A tyrosine on one of the target's helices lies in the middle of the binding site, with nonpolar residues, small polar residues and glutamates around it. The target is a KaiC-like domain-containing protein from Thermococcus, possibly just one domain of it, and the binder is a 63-residue helical miniprotein. Nothing here is measured: every structure and binding effect is a computational prediction.

Target sequence: MEMTKEMLFEIIDKTPFGDLVLIEDETSYGSAIATYVFVRYAREKGLKIMIDDNLDTLFLIKKQLEFLGVQEDFSDILVIKTGGKMDVGRVVGRIPLETEPVIYLSRYESMANEVFSKGKYMNIVLGLERLFAFLQEPIEFYTVISSIQGFLGNKSRKAFYIIDKNIVSNLKFNPIPELEEIATTVVHIKGKYGRGKIIFEKTPFIELLGKGFEVSLERVLQW

Starting binder: SIRALFDRYWPVFRMELGKYYGVDEFEEIYRNGSDEDLRELLAFAIDVFDEHKPLLGEYFRSR

The central tyrosine is Tyr142. Below, residues numbered 100 or higher are the target's, and the rest are the binder's. Each mutant is built on the running best and compared with it, beginning with the starting binder.

## Mutant 1: M15E/L55D

Problem: What happens when M15E/L55D puts acids into binder helices 1 and 4?

Solution: The mutant underperforms in silico and has no reliable pose. In the starting binder, Met15 rests against the target's Tyr142, Ile145, Ser146 and Gln149, and Leu55 against Pro138 and Phe173. Charging both nonpolar contacts probably costs too much in this setting.

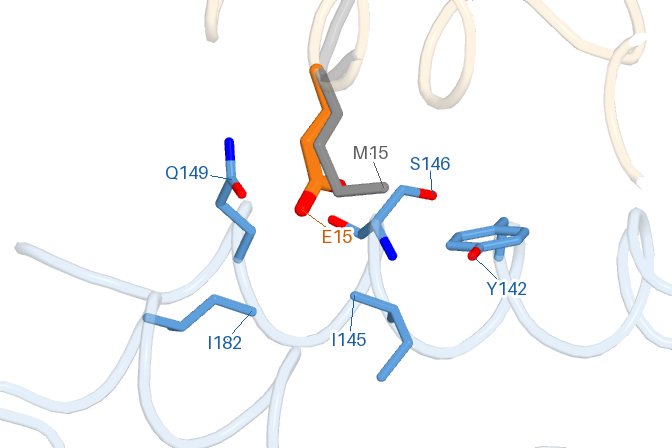
M15E laid onto the earlier pose near Tyr142, Ile145 and Gln149, with the old side chain gray, the new one orange and target residues blue. In every panel, a dashed line is a polar contact in that particular model; the text counts only contacts that most of the models share.

## Mutant 2: R31E/K53H

Problem: How does R31E/K53H, in helix 2 and a loop, compare with the start?

Solution: It underperforms in silico, and its placement is uncertain. Arg31 has no consistent target contact, whereas Lys53 lies against Tyr142 and forms a salt bridge with Glu178. Histidine is shorter and mostly neutral, so losing that bridge is a plausible cause, though the charge reversal at 31 may also matter.

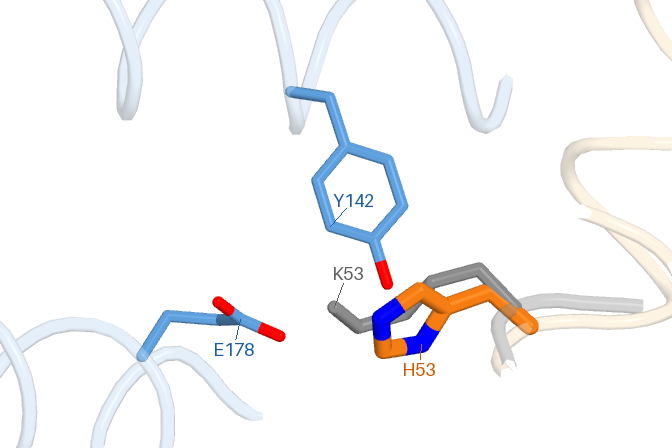
K53H laid onto the earlier pose beside Tyr142 and Glu178.

## Mutant 3: Y9F/M15H

Problem: Y9F/M15H alters two side chains on helix 1. What follows?

Solution: In silico, the starting binder outperforms this mutant, which cannot be positioned with confidence. Tyr9 contacts Val102 and Ile139, and phenylalanine keeps its ring but drops the hydroxyl. A rigid histidine may fit poorly where flexible Met15 lies, but the two effects cannot be separated.

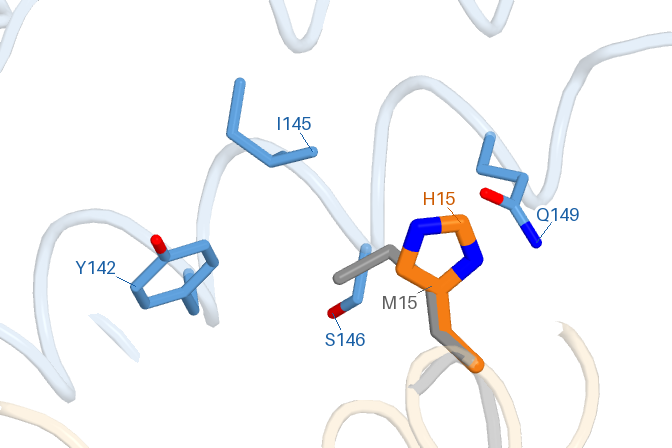
M15H laid onto the earlier pose among Tyr142, Ile145, Ser146 and Gln149.

## Mutant 4: P11F/E16L

Problem: How does helix 1 respond to P11F/E16L?

Solution: This mutant outperforms the start in silico and becomes the running best. Pro11 only grazes Ser146, while Phe11 reaches Leu105, Ser146 and Ser147. Glu16 sits near the like charge of Glu178, while Leu16 settles against Tyr142. Added packing and relief from repulsion probably both help.

Neighbors adjust too. Met15 leaves Tyr142 and Ile145 but gains a backbone hydrogen bond to Gln149. Lys19 now leans on Gln149 and Lys53 on Glu178, while Arg8 loses touch with Val102.

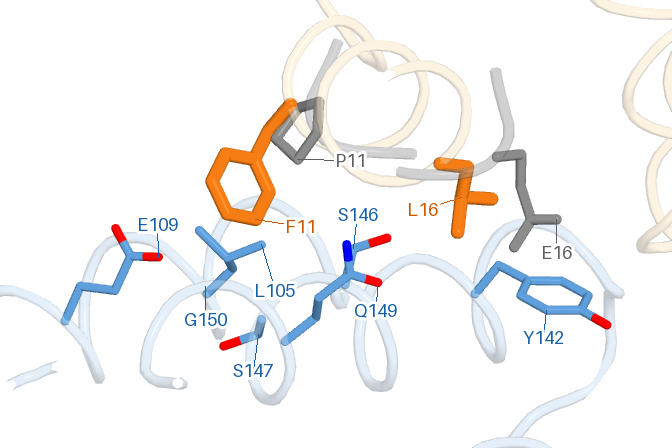
P11F and E16L with Leu105, Tyr142, Ser146 and Ser147.

## Mutant 5: L16K/K19Y

Problem: What if L16K/K19Y moves a lysine one turn along helix 1 and leaves a tyrosine behind?

Solution: The result underperforms in silico, with no dependable pose. Lysine replaces the leucine resting on Tyr142, and tyrosine cannot reproduce Lys19's salt bridge to Glu181. A positive charge at 16 apparently does not make up for these losses.

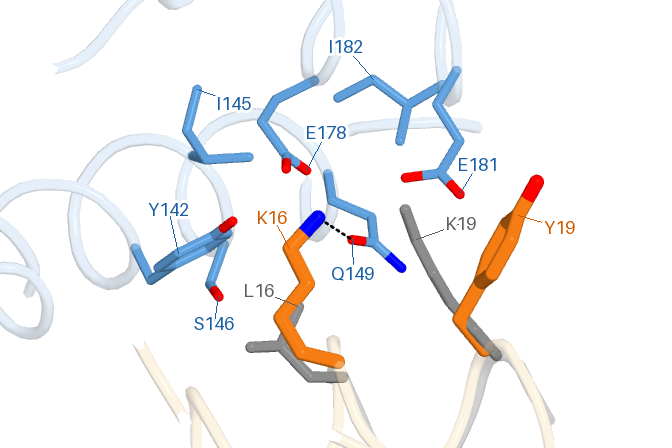
L16K and K19Y near Tyr142, Gln149, Glu178 and Glu181.

## Mutant 6: M15Q/Y59F

Problem: M15Q/Y59F makes one side chain more polar and another less so. How does it fare?

Solution: It underperforms the running best in silico. Gln15 keeps methionine's contacts with Ser146 and Gln149, including the backbone hydrogen bond. Tyr59 touches Glu137, Pro138 and Ile139, but Phe59 retains only Ile139. Val12 also loses Tyr142, and Leu56 loses Pro138, so thinner packing is a likely explanation.

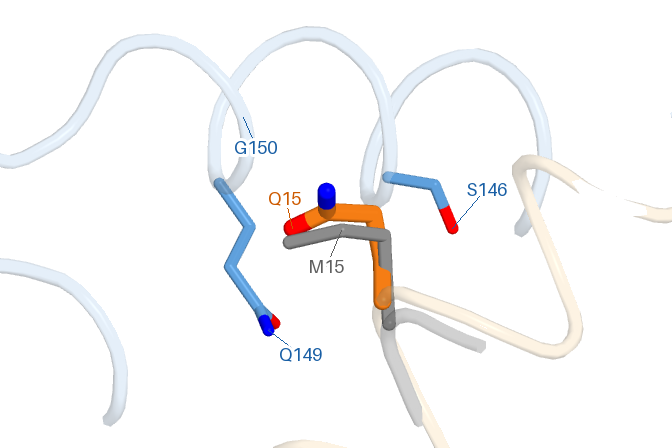
M15Q beside Ser146, Gln149 and Gly150.

## Mutant 7: L16H/K19R

Problem: What does L16H/K19R do on helix 1?

Solution: It underperforms by a wide margin in silico, and no convincing pose emerges. Arginine preserves the charge that Lys19 offers Glu181, while histidine puts a polar ring where Leu16 meets Tyr142. That makes position 16 the likelier culprit, although neither change is tested alone.

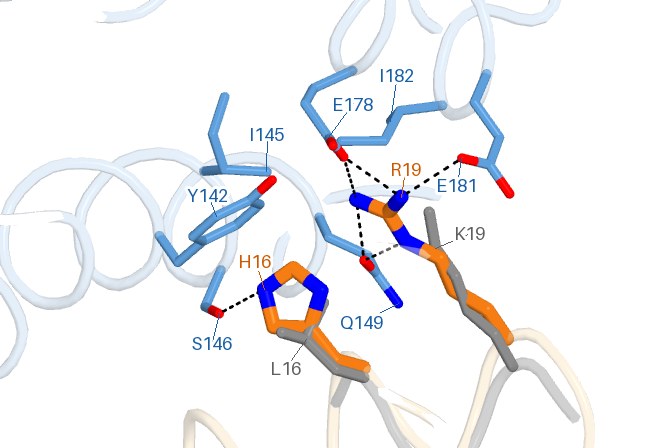
K19R and L16H near Tyr142, Gln149, Glu178 and Glu181.

## Mutant 8: F11T/M15N

Problem: F11T/M15N introduces two smaller, polar side chains into helix 1. What is the effect?

Solution: The running best outperforms it in silico. Thr11 keeps Leu105 but loses phenylalanine's contacts with Ser146 and Ser147. Asn15 hydrogen-bonds to the backbone of Ser146 and keeps the backbone bond to Gln149, but no longer packs against that glutamine. Val12 also loses Tyr142. The new bond seems insufficient to repay the lost packing.

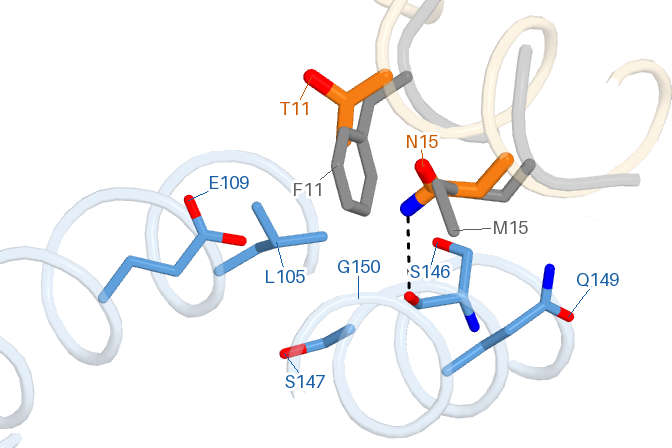
M15N and F11T with Leu105, Ser146, Ser147 and Gln149.

## Mutant 9: Y20L/K53M

Problem: How does Y20L/K53M, in helix 1 and the loop, affect the design?

Solution: This mutant badly underperforms in silico and lacks a trustworthy pose. Tyr20 only brushes Glu181, but Lys53 in the running best lies against Tyr142 and bridges to both Glu178 and Glu181. Methionine has a similar shape without the charge, which suggests that the charge matters.

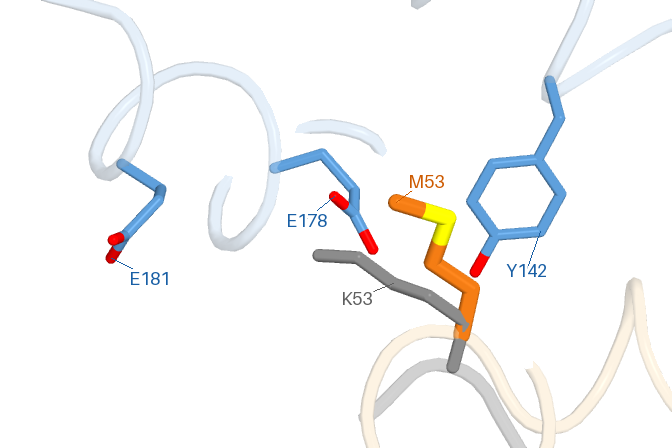
K53M beside Tyr142, Glu178 and Glu181.

## Mutant 10: F11P/K53M/L55F

Problem: What comes of F11P/K53M/L55F, spread over helix 1, the loop and helix 4?

Solution: In silico it underperforms heavily, with no settled placement. Proline gives up the ring that covers Leu105 and the two serines, and methionine removes Lys53's salt bridges. Those losses could suffice, so little can be concluded about phenylalanine taking Leu55's place beside Pro138 and Phe173.

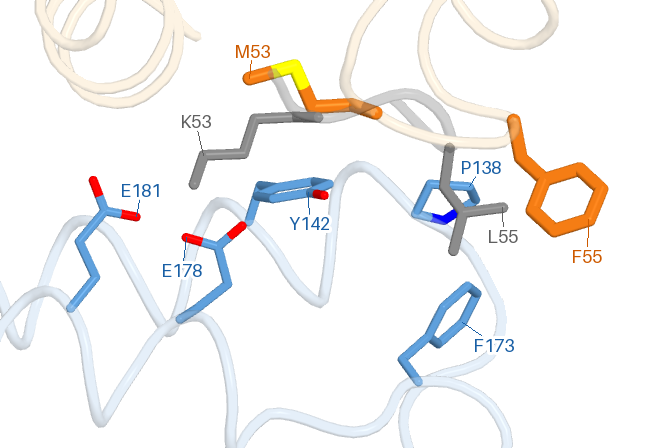
K53M and L55F with Pro138, Tyr142, Phe173, Glu178 and Glu181.

## Mutant 11: V12Y/Y59H/F60I

Problem: V12Y/Y59H/F60I redistributes the rings on helices 1 and 4. How does it compare?

Solution: The running best far outperforms it in silico, and its pose is unreliable. Val12 nestles among Ile139, Tyr142 and Thr143, where tyrosine may be too bulky. Tyr59 and Phe60 both rest on Ile139, so all three changes affect the packing around one target residue.

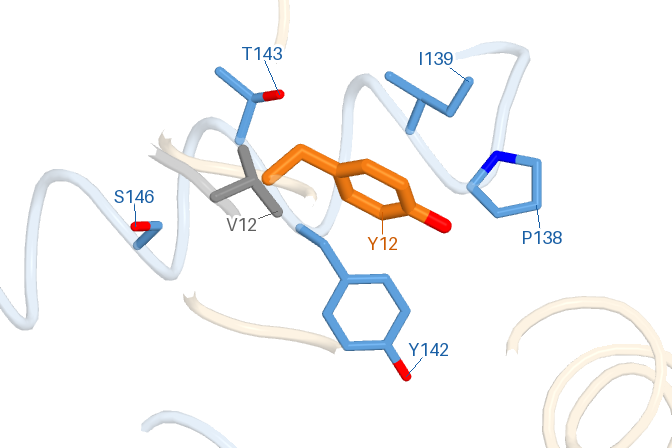
V12Y among Ile139, Tyr142 and Thr143.

## Mutant 12: V12Q/M15L

Problem: What happens with V12Q/M15L on helix 1?

Solution: It underperforms severely in silico and finds no clear pose. Glutamine brings a longer, polar side chain into Val12's snug site, and leucine puts a branched one where Met15 meets Ser146 and Gln149. Together with the previous mutant, this hints that position 12 needs to stay compact.

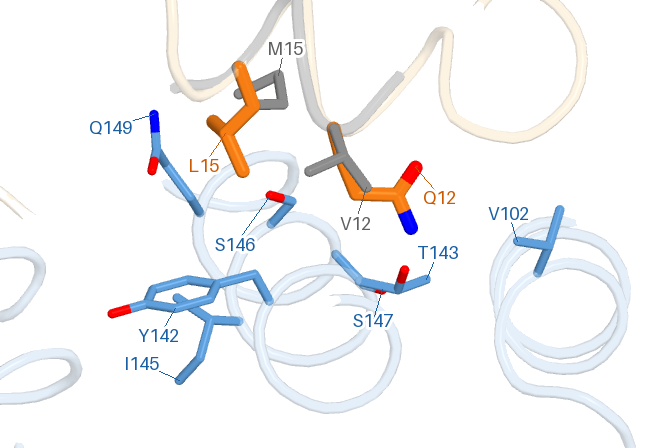
V12Q and M15L laid onto the earlier pose near Tyr142, Thr143, Ser146 and Gln149.

## Mutant 13: L16K/K53D

Problem: L16K/K53D adds a positive charge to helix 1 and reverses one in the loop. What results?

Solution: The mutant underperforms by a large margin in silico, without a credible pose. Aspartate would face Glu178 and Glu181 with a like charge, probably turning Lys53's attraction into repulsion. Replacing Leu16 against Tyr142 may add to the damage.

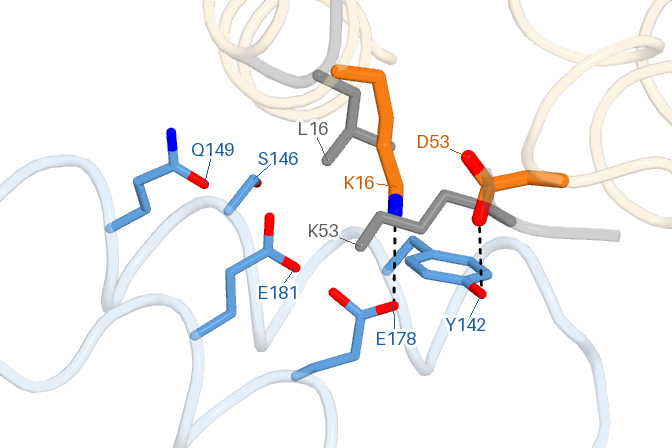
K53D and L16K near Tyr142, Glu178 and Glu181.

## Mutant 14: M15E/L55D/Y59W

Problem: How does M15E/L55D/Y59W fare, with two acids and a larger ring?

Solution: It outperforms the running best in silico and takes its place. Glu15 keeps methionine's contacts and adds another hydrogen bond to Gln149. Trp59 retains tyrosine's packing on Glu137, Pro138 and Ile139 and adds a hydrogen bond to Glu137. Asp55 keeps Pro138 but loses Phe173, and Lys53 loses its bridge to Glu181.

The same two acids underperform in mutant 1. Here position 15 has already moved off Tyr142 and Ile145, which may make a charge easier to accommodate, or Trp59 may offset the acids' cost.

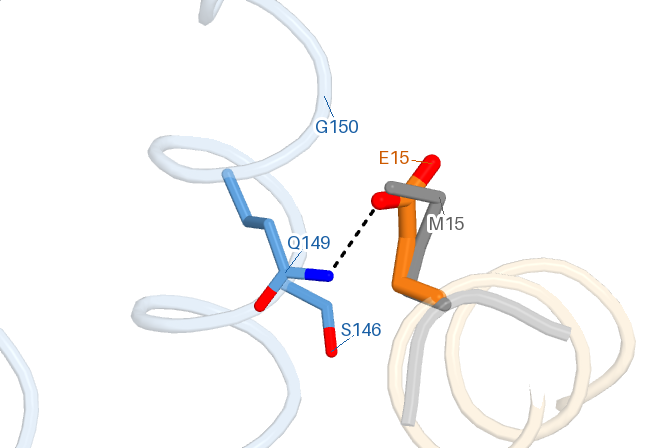
M15E beside Ser146, Gln149 and Gly150.

## Mutant 15: E15N/W59Y

Problem: What does E15N/W59Y do to the new running best?

Solution: It underperforms in silico. Asn15 hydrogen-bonds to the Ser146 backbone but loses the packing and extra hydrogen bond with Gln149. Tyr59 keeps the same packing partners without tryptophan's bond to Glu137. Lys53 regains its bridge to Glu181, which apparently does not compensate.

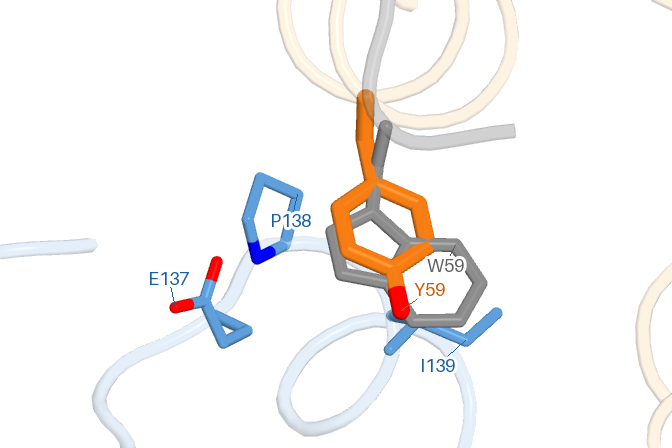
W59Y with Glu137, Pro138 and Ile139.

## Mutant 16: K19R/G57A

Problem: How does K19R/G57A, in helices 1 and 4, compare?

Solution: This mutant strongly outperforms the running best in silico and replaces it. Arg19 keeps lysine's salt bridges to Glu178 and Glu181 and turns a packing contact with Gln149 into a hydrogen bond, as suits its broad guanidinium group. Neither glycine nor alanine at 57 makes lasting target contact, though alanine may steady the helix. The credit cannot be divided, but the result supports suspecting His16 in mutant 7.

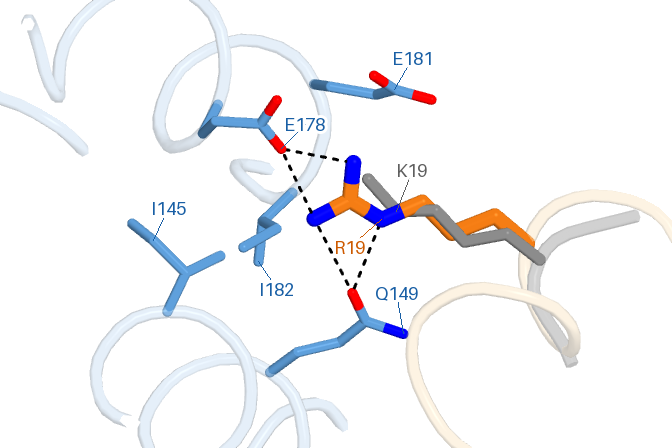
K19R with Gln149, Glu178 and Glu181.

## What the target wants

Mutant 16 is the overall best. It carries P11F/M15E/E16L/K19R/L55D/G57A/Y59W, far outperforms the start in silico and has a confidently predicted interface.

Final binder: SIRALFDRYWFVFRELLGRYYGVDEFEEIYRNGSDEDLRELLAFAIDVFDEHKPDLAEWFRSR

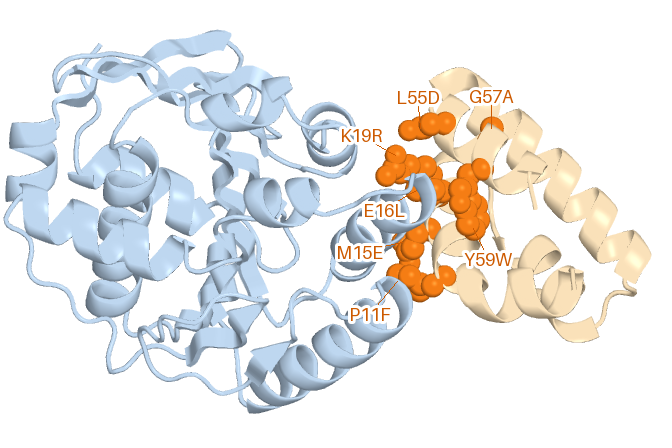
The final complex, with the target pale blue, the binder pale orange and side chains that differ from the start as orange spheres.

The predictions favor a nonpolar center. Compact Val12, Leu16 and Leu56 meet the target's Tyr142, while Tyr9, Leu56, Trp59 and Phe60 surround Ile139. Large rings suit position 11, against Leu105 and Ser146, and position 59, against Pro138. Trp59's hydrogen bond to Glu137 is absent from the final model, so its packing is the steadier feature.

At the edges, they favor long, positive side chains facing the target's glutamates: Arg19 with Glu178 and Glu181, Lys53 with Glu178, and the untested Arg8 with Glu100. Tyr20 also hydrogen-bonds to Glu181, and Glu15 and Arg19 to Gln149.

They disfavor bulky or polar residues at 12, charged or polar residues at 16, and loss of the positive charge at 53, although each lesson rests on combined changes. Acids at 15 and 55 are favored only in the design that also has Phe11, Leu16 and Trp59, so they should not be assumed to transfer to another binder.